Biochemist: The site on this phage gp6-like head-tail connector protein from Ligilactobacillus mixes aromatic and aliphatic side chains with polar groups. How can a 90-residue minibinder cover the greasy parts without stranding hydrogen-bond partners?

Target: MEKDDFINSMLTYLHLDDDPETMQELTAIVDGSIATIINGINQSLTYDDLKADNQFIMALRTLVTQTYYDRELANGYSFGFLSYVAPLQAKYSEVGNDDETDS

Starting binder: QNFKNISFKEFIEIIEKNGLFDKALDFYDLAKKAETSDDDEREKYISQKKPLLEIIIKKFKENGVDISDDPSHQMKFQAYFVQYIQLILQ

This is the structural model for those sequences.
């Protein structure tokens, strides 16, 4: 899912209008959430590397939703989010080195 | 050691070497209960989960692995508990 399409999908999912102030805040949450997930699974990746992975999209949606309703994440990361991230960690921890002999 | 990102293998080794399985399971269970609870009970489970995580992080530090407050480091570390316990329970 392209980043702009993802942001628009979050407007619909969260029942938000597309006024400039709302778009600025939602985009900031999305950008921060992308950075948090990517830096936690493999810092060498970009959104474009992950945008076709539905597991990543679901993790991102979950984190953006939680952050929108709890901007400081005072309640910590939800179990649902961590459950989406766990397989991503396993899948992408070695993406920057495509060596089949690596153990 | 320094600010090295911990691997899943290193996570498992430290958990098992230090007898932290019961604490890792407690973290997983509290996180899961918080997810399925009402707002009031969710806050109760989160308040129990926080000091447990601090104890585990302290043990990791004693083993040379420093888990910083950076959001990506915390997210990575906490997701390892889910990955580990789900692997054992399947």
């Amino acid at each position: 899912m392209e980043k702009d399409d993802f942001i628009n999908s979050m407007l619909t999912y969260l029942h938000l209008d597309d006024d400039p102030e709302t778009m600025q805040e939602l985009t900031a949450i999305v950008d921060g959430s992308i950075a948090t997930i990517i830096n936690g699974i493999n810092q060498s990746l970009t959104y474009d590397d992950l945008k076709a992975d539905n597991q990543f999209i679901m993790a991102l949606r979950t984190l953006v939703t939680q952050t929108y309703y709890d901007r400081e994440l005072a309640n910590g990361y939800s179990f649902g989010f961590l459950s989406y991230v766990a397989p991503l960690q396993a899948k992408y921890s070695e993406v920057g080195n495509d060596d089949e002999t690596d153990s | 050691q320094n600010f090295k990102n911990i691997s899943f293998k290193e996570f498992i080794e430290i958990i098992e070497k230090n007898g932290l399985f019961d604490k890792a399971l407690d973290f997983y269970d509290l996180a899961k209960k918080a997810e399925t609870s009402d707002d009031d009970e969710r806050e109760k489970y989160i308040s129990q989960k926080k000091p447990l995580l601090e104890i585990i992080i302290k043990k990791f530090k004693e083993n040379g692995v420093d888990i910083s407050d950076d959001p990506s480091h915390q997210m990575k570390f906490q997701a390892y508990f889910v990955q580990y316990i789900q692997l054992i329970l399947q």

Structural biologist: Every structure and binding outcome here is computed, not measured. Initially, the binder's helix 2 surrounds target F79, helix 3 meets the loop at target N75, and helix 4 lies across the target helices bearing T36 and V85.

Biochemist: How would you characterise the impact of D29N with M75L on the bound state?

Structural biologist: It is predicted to be stabilised, and this becomes the baseline. Binder L75 keeps methionine's contacts with target T36, I37, Y77, F81 and V85, losing G40. Less flexible leucine may suit this hydrophobic patch, though the substitutions are not separated. Binder position 29 has no steady contact either way.

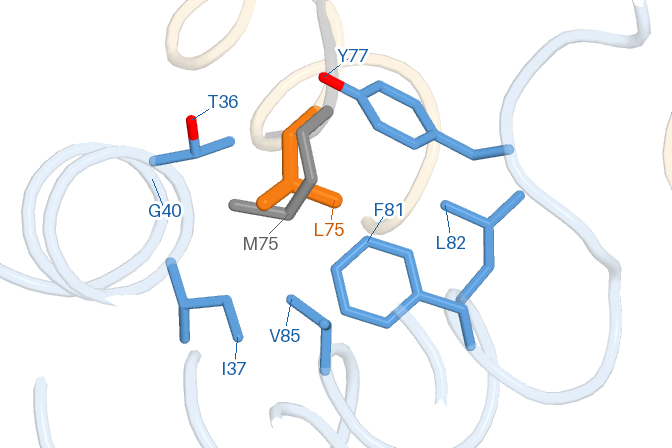
M75L beside target T36, I37, Y77, F81 and V85, with the old side chain gray, the new orange and target residues blue. Only one of the repeated predictions is pictured each time, with dashes for its possible hydrogen bonds; the description keeps to bonds found in a majority of the models.

Biochemist: Does the N5K, S72G, Q83L variant outperform the baseline?

Structural biologist: Yes, in the prediction, so all three carry forward. The binder's K5 reaches target Q43. Its G72 gives up serine's hydrogen bond to the target T36 backbone, while its L75 regains target G40. Its L83 trades a hydrogen bond with target Q89 for packing on A86. Closer nonpolar packing may outweigh the lost bonds.

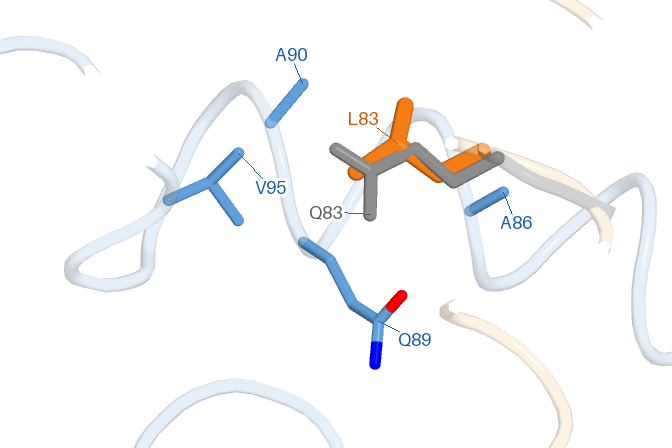
Q83L near target A86, Q89 and A90.

Biochemist: Evaluate F27R with E35A against this baseline.

Structural biologist: It probably underperforms by a wide margin. Binder F27 only grazed target L82, and arginine makes no steady contact. Binder A35 still meets target F79, but binder K49 loses its hydrogen bond to the target Y77 backbone. Replacing an aromatic with a charge might disturb the binder's own packing.

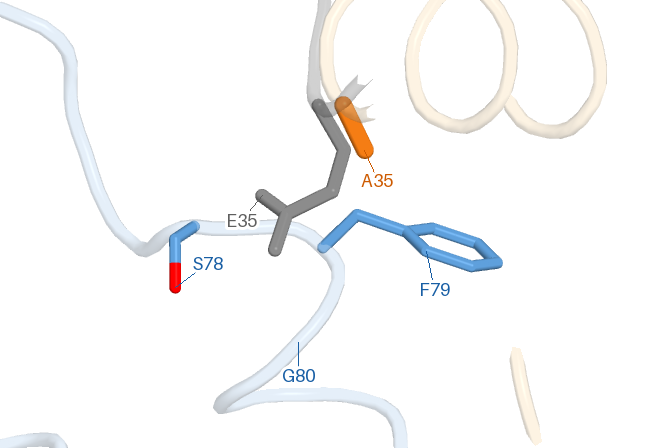
E35A near target S78, F79 and G80.

Biochemist: True or false: A31R, K49R and Q78E together weaken binding.

Structural biologist: True, predicted binding is much weaker, with no reliable pose. The original residues met target F79, the Y77 backbone and L82, respectively. New charges beside hydrophobic side chains may be costly.

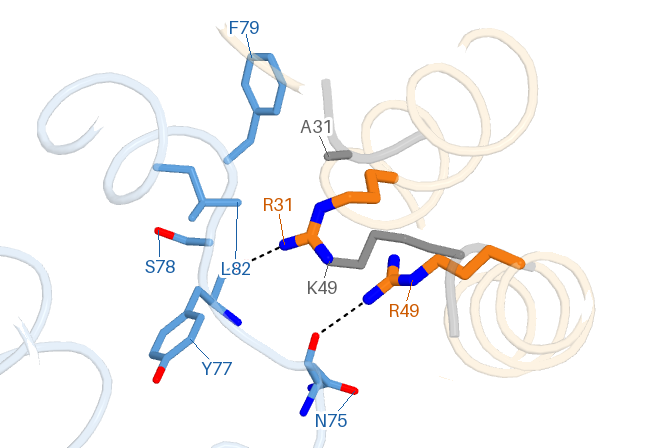
A31R and K49R near target Y77, F79 and L82.

Biochemist: What do A31F and Y80L do to the bound state?

Structural biologist: They strongly destabilise it in the model, leaving the placement uncertain. Binder A31 sat against target F79, and binder Y80 against target Q89. A rigid ring may crowd the first spot, or leucine may poorly replace the second's broad face.

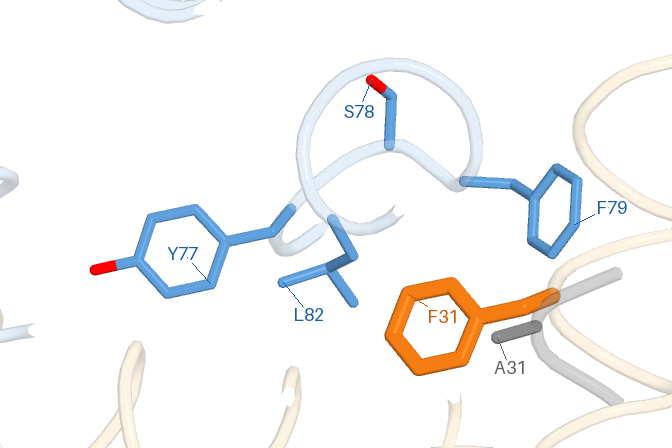
A31F near target Y77, S78, F79 and L82.

Biochemist: Does A31M with K50E beat the baseline?

Structural biologist: No, they are predicted to perform alike, so the baseline stays. Flexible binder M31 keeps target F79 and adds S78. Binder positions 49 and 50 lose their hydrogen bonds to the target Y77 and A74 backbones. Either those bonds are dispensable or the added packing compensates.

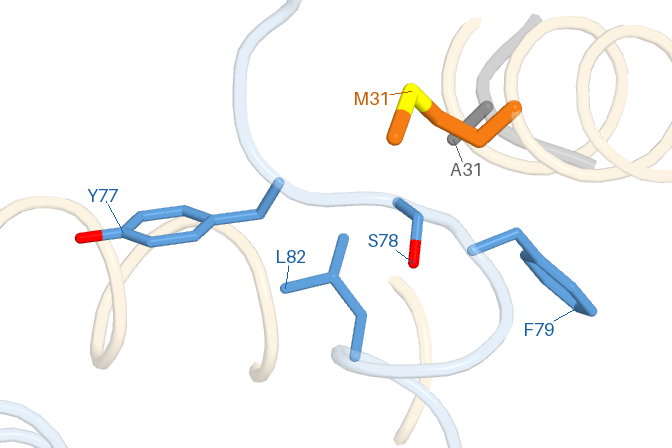
A31M near target S78 and F79.

Biochemist: Evaluate K9S, A79R and L83I together.

Structural biologist: The variant probably falls far short, and no dependable pose emerges. Binder K9 had no steady contact, whereas binder A79 and L83 rested on target V85 and A86. Arginine plausibly brings too much bulk and charge to alanine's nonpolar spot.

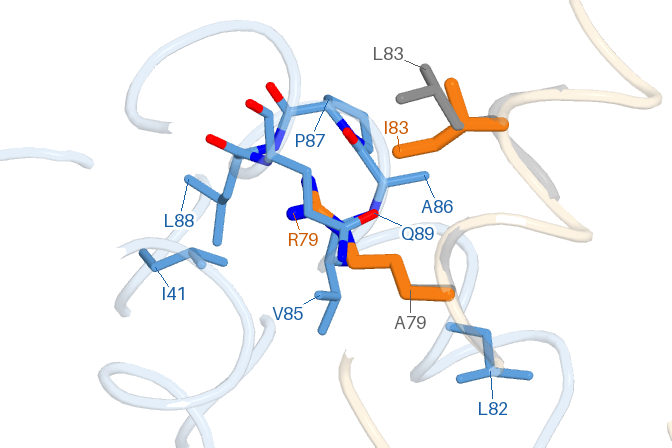
A79R and L83I near target V85, A86 and Q89, laid onto the baseline pose.

Biochemist: True or false: K5T, I46V and L52T make a weaker binder.

Structural biologist: False; predicted binding barely shifts, and none is kept. The binder's T5 loses target Q43, its smaller V46 still meets target N75, and its position 52 remains without steady contact. The Q43 contact therefore looks optional.

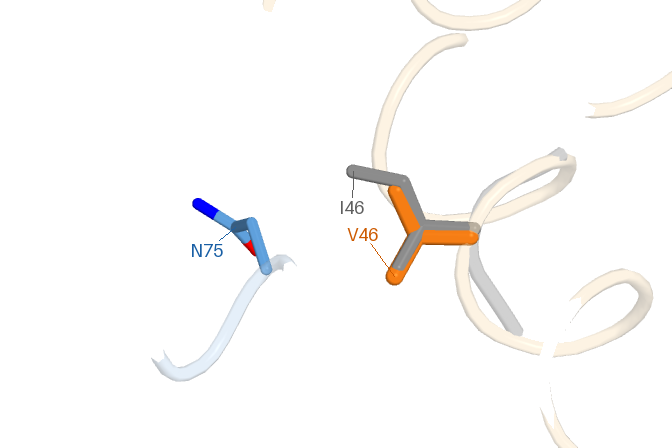
I46V beside target N75.

Biochemist: How do E35R and P71K affect the bound state?

Structural biologist: It is predicted to be greatly destabilised, with no trustworthy arrangement. Binder E35 lay against target F79. Binder P71 packed on target T36 and hydrogen-bonded through its backbone to Y77. Charge reversal or the loss of proline's rigidity could be responsible.

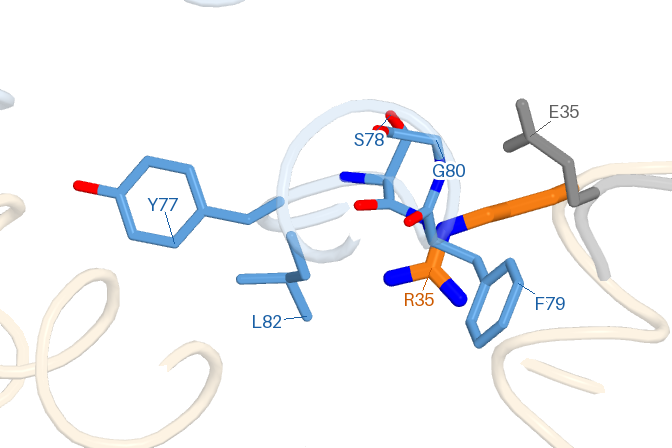
E35R near target S78, F79 and G80, laid onto the baseline pose.

Biochemist: Does K50N with L83I outperform the baseline?

Structural biologist: No, it is expected to underperform badly. Binder I83 still touches target A86, but the binder's 49 and 50 lose their bonds to the target backbone, and its L75 loses target G40. Those bonds also vanished harmlessly in the K50E variant, so suspicion falls on isoleucine, whose β-branching suits helices less well.

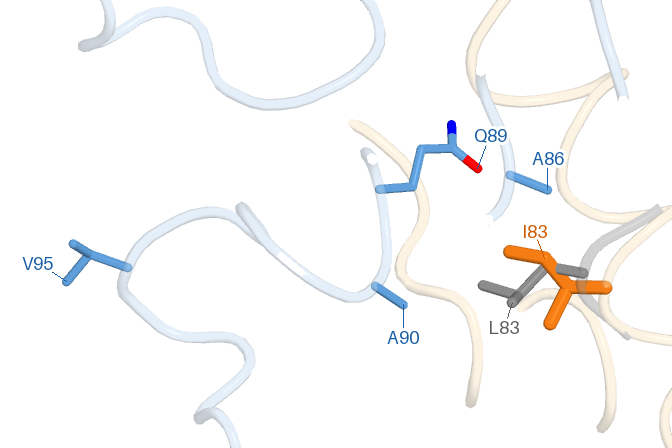
L83I near target A86, Q89 and A90.

Biochemist: Assess K32R, P71R and K76V against the baseline.

Structural biologist: This variant probably does far worse, and cannot be placed confidently. Binder K32 packed on target F79, while binder K76 lay over target G40 with its backbone bonded to Q89. Losing proline and adding β-branched valine might both unsettle helix 4.

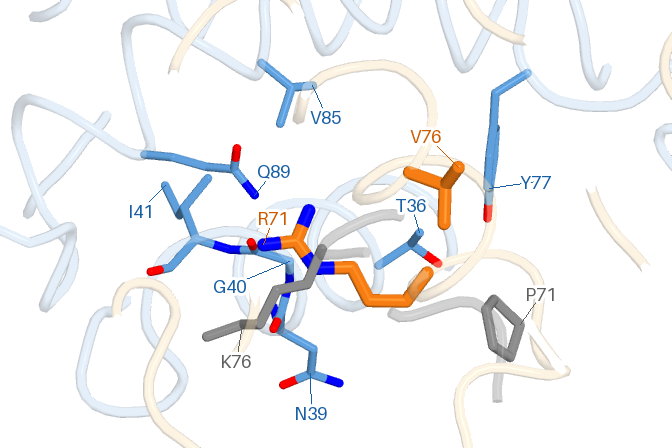
P71R and K76V near target T36, G40, Y77 and Q89, laid onto the baseline pose.

Biochemist: True or false: F27H, G72H and A79M weaken binding.

Structural biologist: True, and severely in the prediction, which yields no convincing pose. Binder F27 brushed target L82, binder G72 skimmed target T36, N39 and G40, and binder A79 met target V85. Enlarging those small residues may hold helix 4 off the surface.

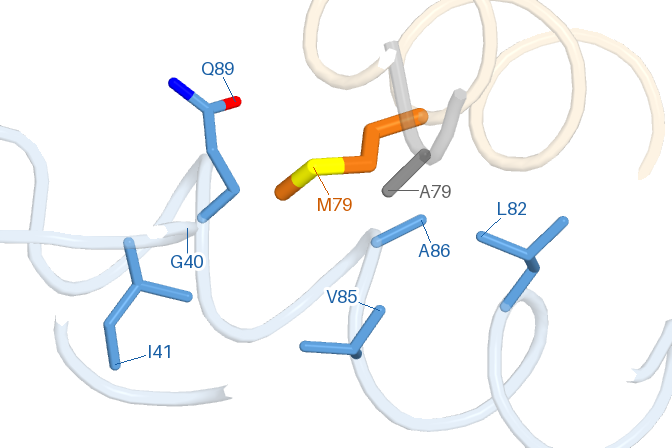
A79M near target L82, V85, A86 and Q89.

Biochemist: Characterise the impact of K50I with L83M.

Structural biologist: The modelled bound state is destabilised. Binder I50 cannot donate lysine's hydrogen bond to the target A74 backbone, and binder M83 shifts from target A86 to Q89. A new bond from binder K49 to the target N75 backbone apparently fails to compensate.

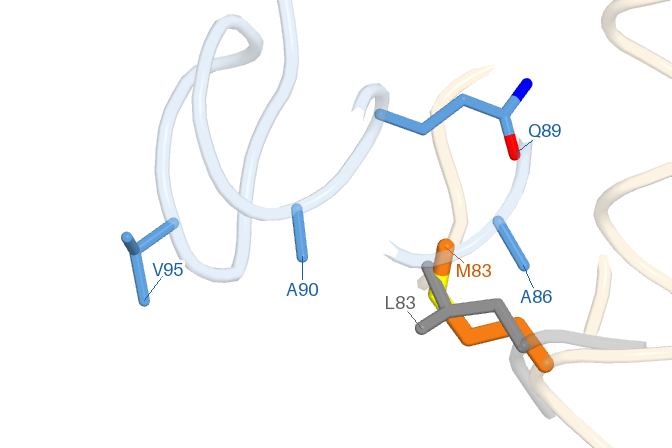
L83M near target A86 and Q89.

Biochemist: Does A31K with E35D outdo the baseline?

Structural biologist: No, its predicted binding is far poorer. The binder's K31 packs on target Y77, S78, F79 and L82 and bonds to the Y77 backbone, which its K49 releases. Its D35 bonds to the target F79 backbone. These added contacts don't explain the decline, though partly burying charges might.

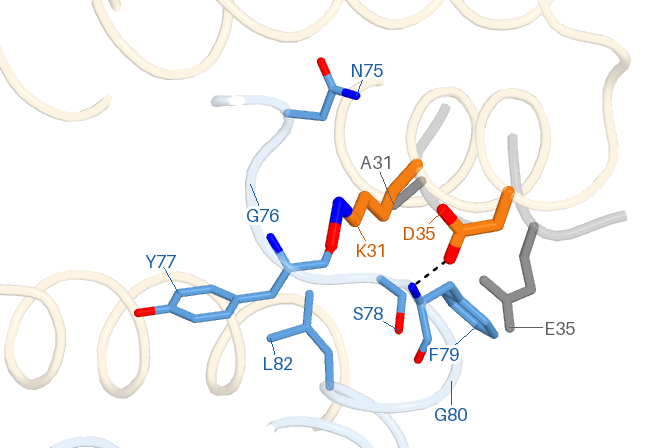
A31K and E35D near target Y77, S78, F79 and L82.

Biochemist: Evaluate E35Q with L75V.

Structural biologist: It probably matches the baseline, which stands. Binder Q35 keeps target F79 and bonds to the G80 backbone, so a negative charge seems unnecessary. Binder V75 loses target I37 and G40 but holds T36, Y77, F81 and V85. Binder P71 loses its bond to target Y77. Gains and losses may cancel.

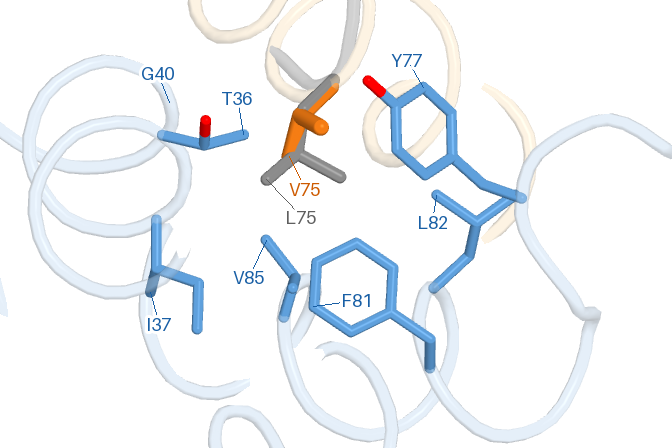
L75V among target T36, Y77, F81 and V85.

Biochemist: True or false: K9P with P71K weakens binding.

Structural biologist: True, the computed loss is large. Binder K71 retains the backbone bond to target Y77 but loses packing on T36. Binder position 9 has no steady contact either way, yet proline could distort helix 1, so blame remains uncertain.

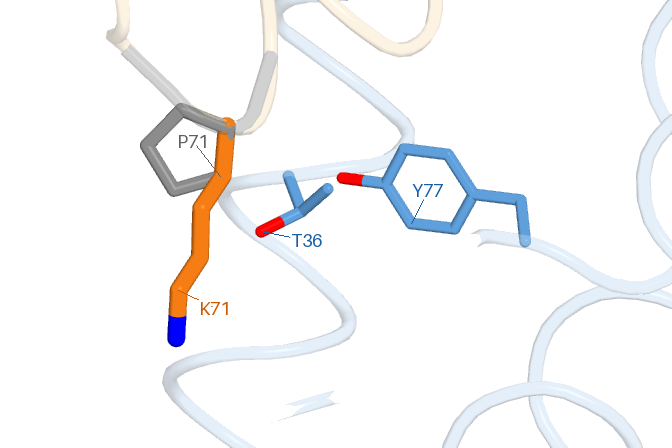
P71K near target T36 and Y77.

Biochemist: How does the bound state respond to K32R, K76T and L83Y?

Structural biologist: It is predicted to be heavily destabilised. The binder's R32 keeps target F79, its T76 and K5 gain bonds to the target G40 and I41 backbones, and its Y83 adds target A90. Binder V82 loses target A86, perhaps because helix 4 sits differently, but the contacts hardly explain so large a drop.

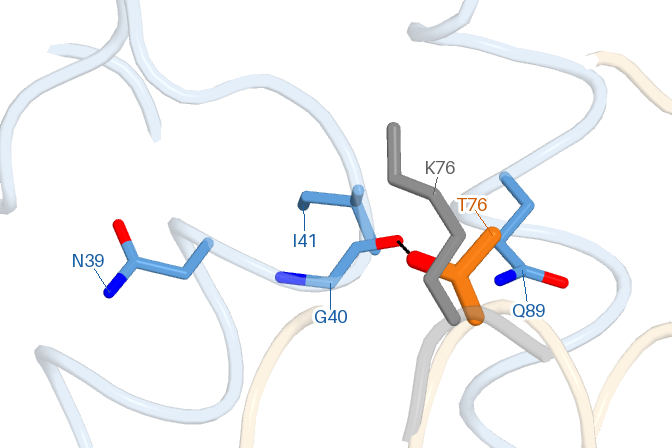
K76T near target G40 and Q89.

Biochemist: Which design comes out best?

Structural biologist: The one carrying N5K, D29N, S72G, M75L and Q83L. It is predicted to bind far better than the start, with a confidently modelled interface.

Final binder: QNFKKISFKEFIEIIEKNGLFDKALDFYNLAKKAETSDDDEREKYISQKKPLLEIIIKKFKENGVDISDDPGHQLKFQAYFVLYIQLILQ

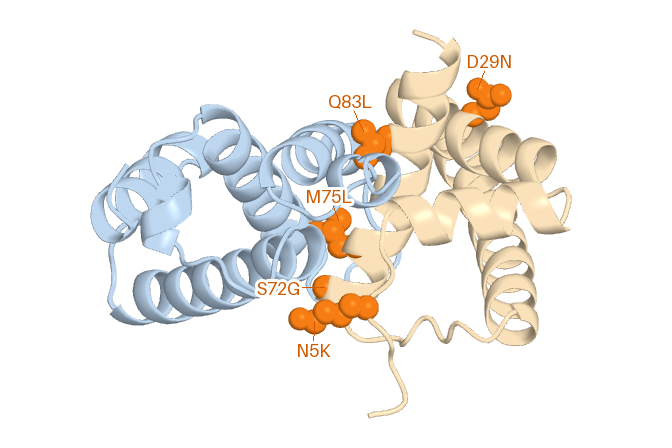
The final complex, with the target pale blue, the binder pale orange and side chains differing from the start as orange spheres.

Biochemist: What does this target want from a binder?

Structural biologist: The predictions favor a close-fitting, largely nonpolar helix 4, although substitutions came in groups, so individual preferences are inferred. That helix carries proline at 71 against target T36, small residues at 72 and 79, an aliphatic side chain at 75 against target Y77, F81 and V85, valine at 82 against target L82, and leucine at 83 against target A86. Binder K76 and Y80 meet target Q89.

Around target F79, they favor keeping binder Y28 and K32, with alanine or methionine at 31 and glutamate or glutamine at 35. Binder F27 is worth retaining, while the backbone bonds made by binder K49 and K50 seem more negotiable.

They disfavor charged or aromatic residues at binder 31, bulk at 72 or 79, β-branching at 76 or 83, and replacing P71. Extra contacts alone do not ensure better predicted binding.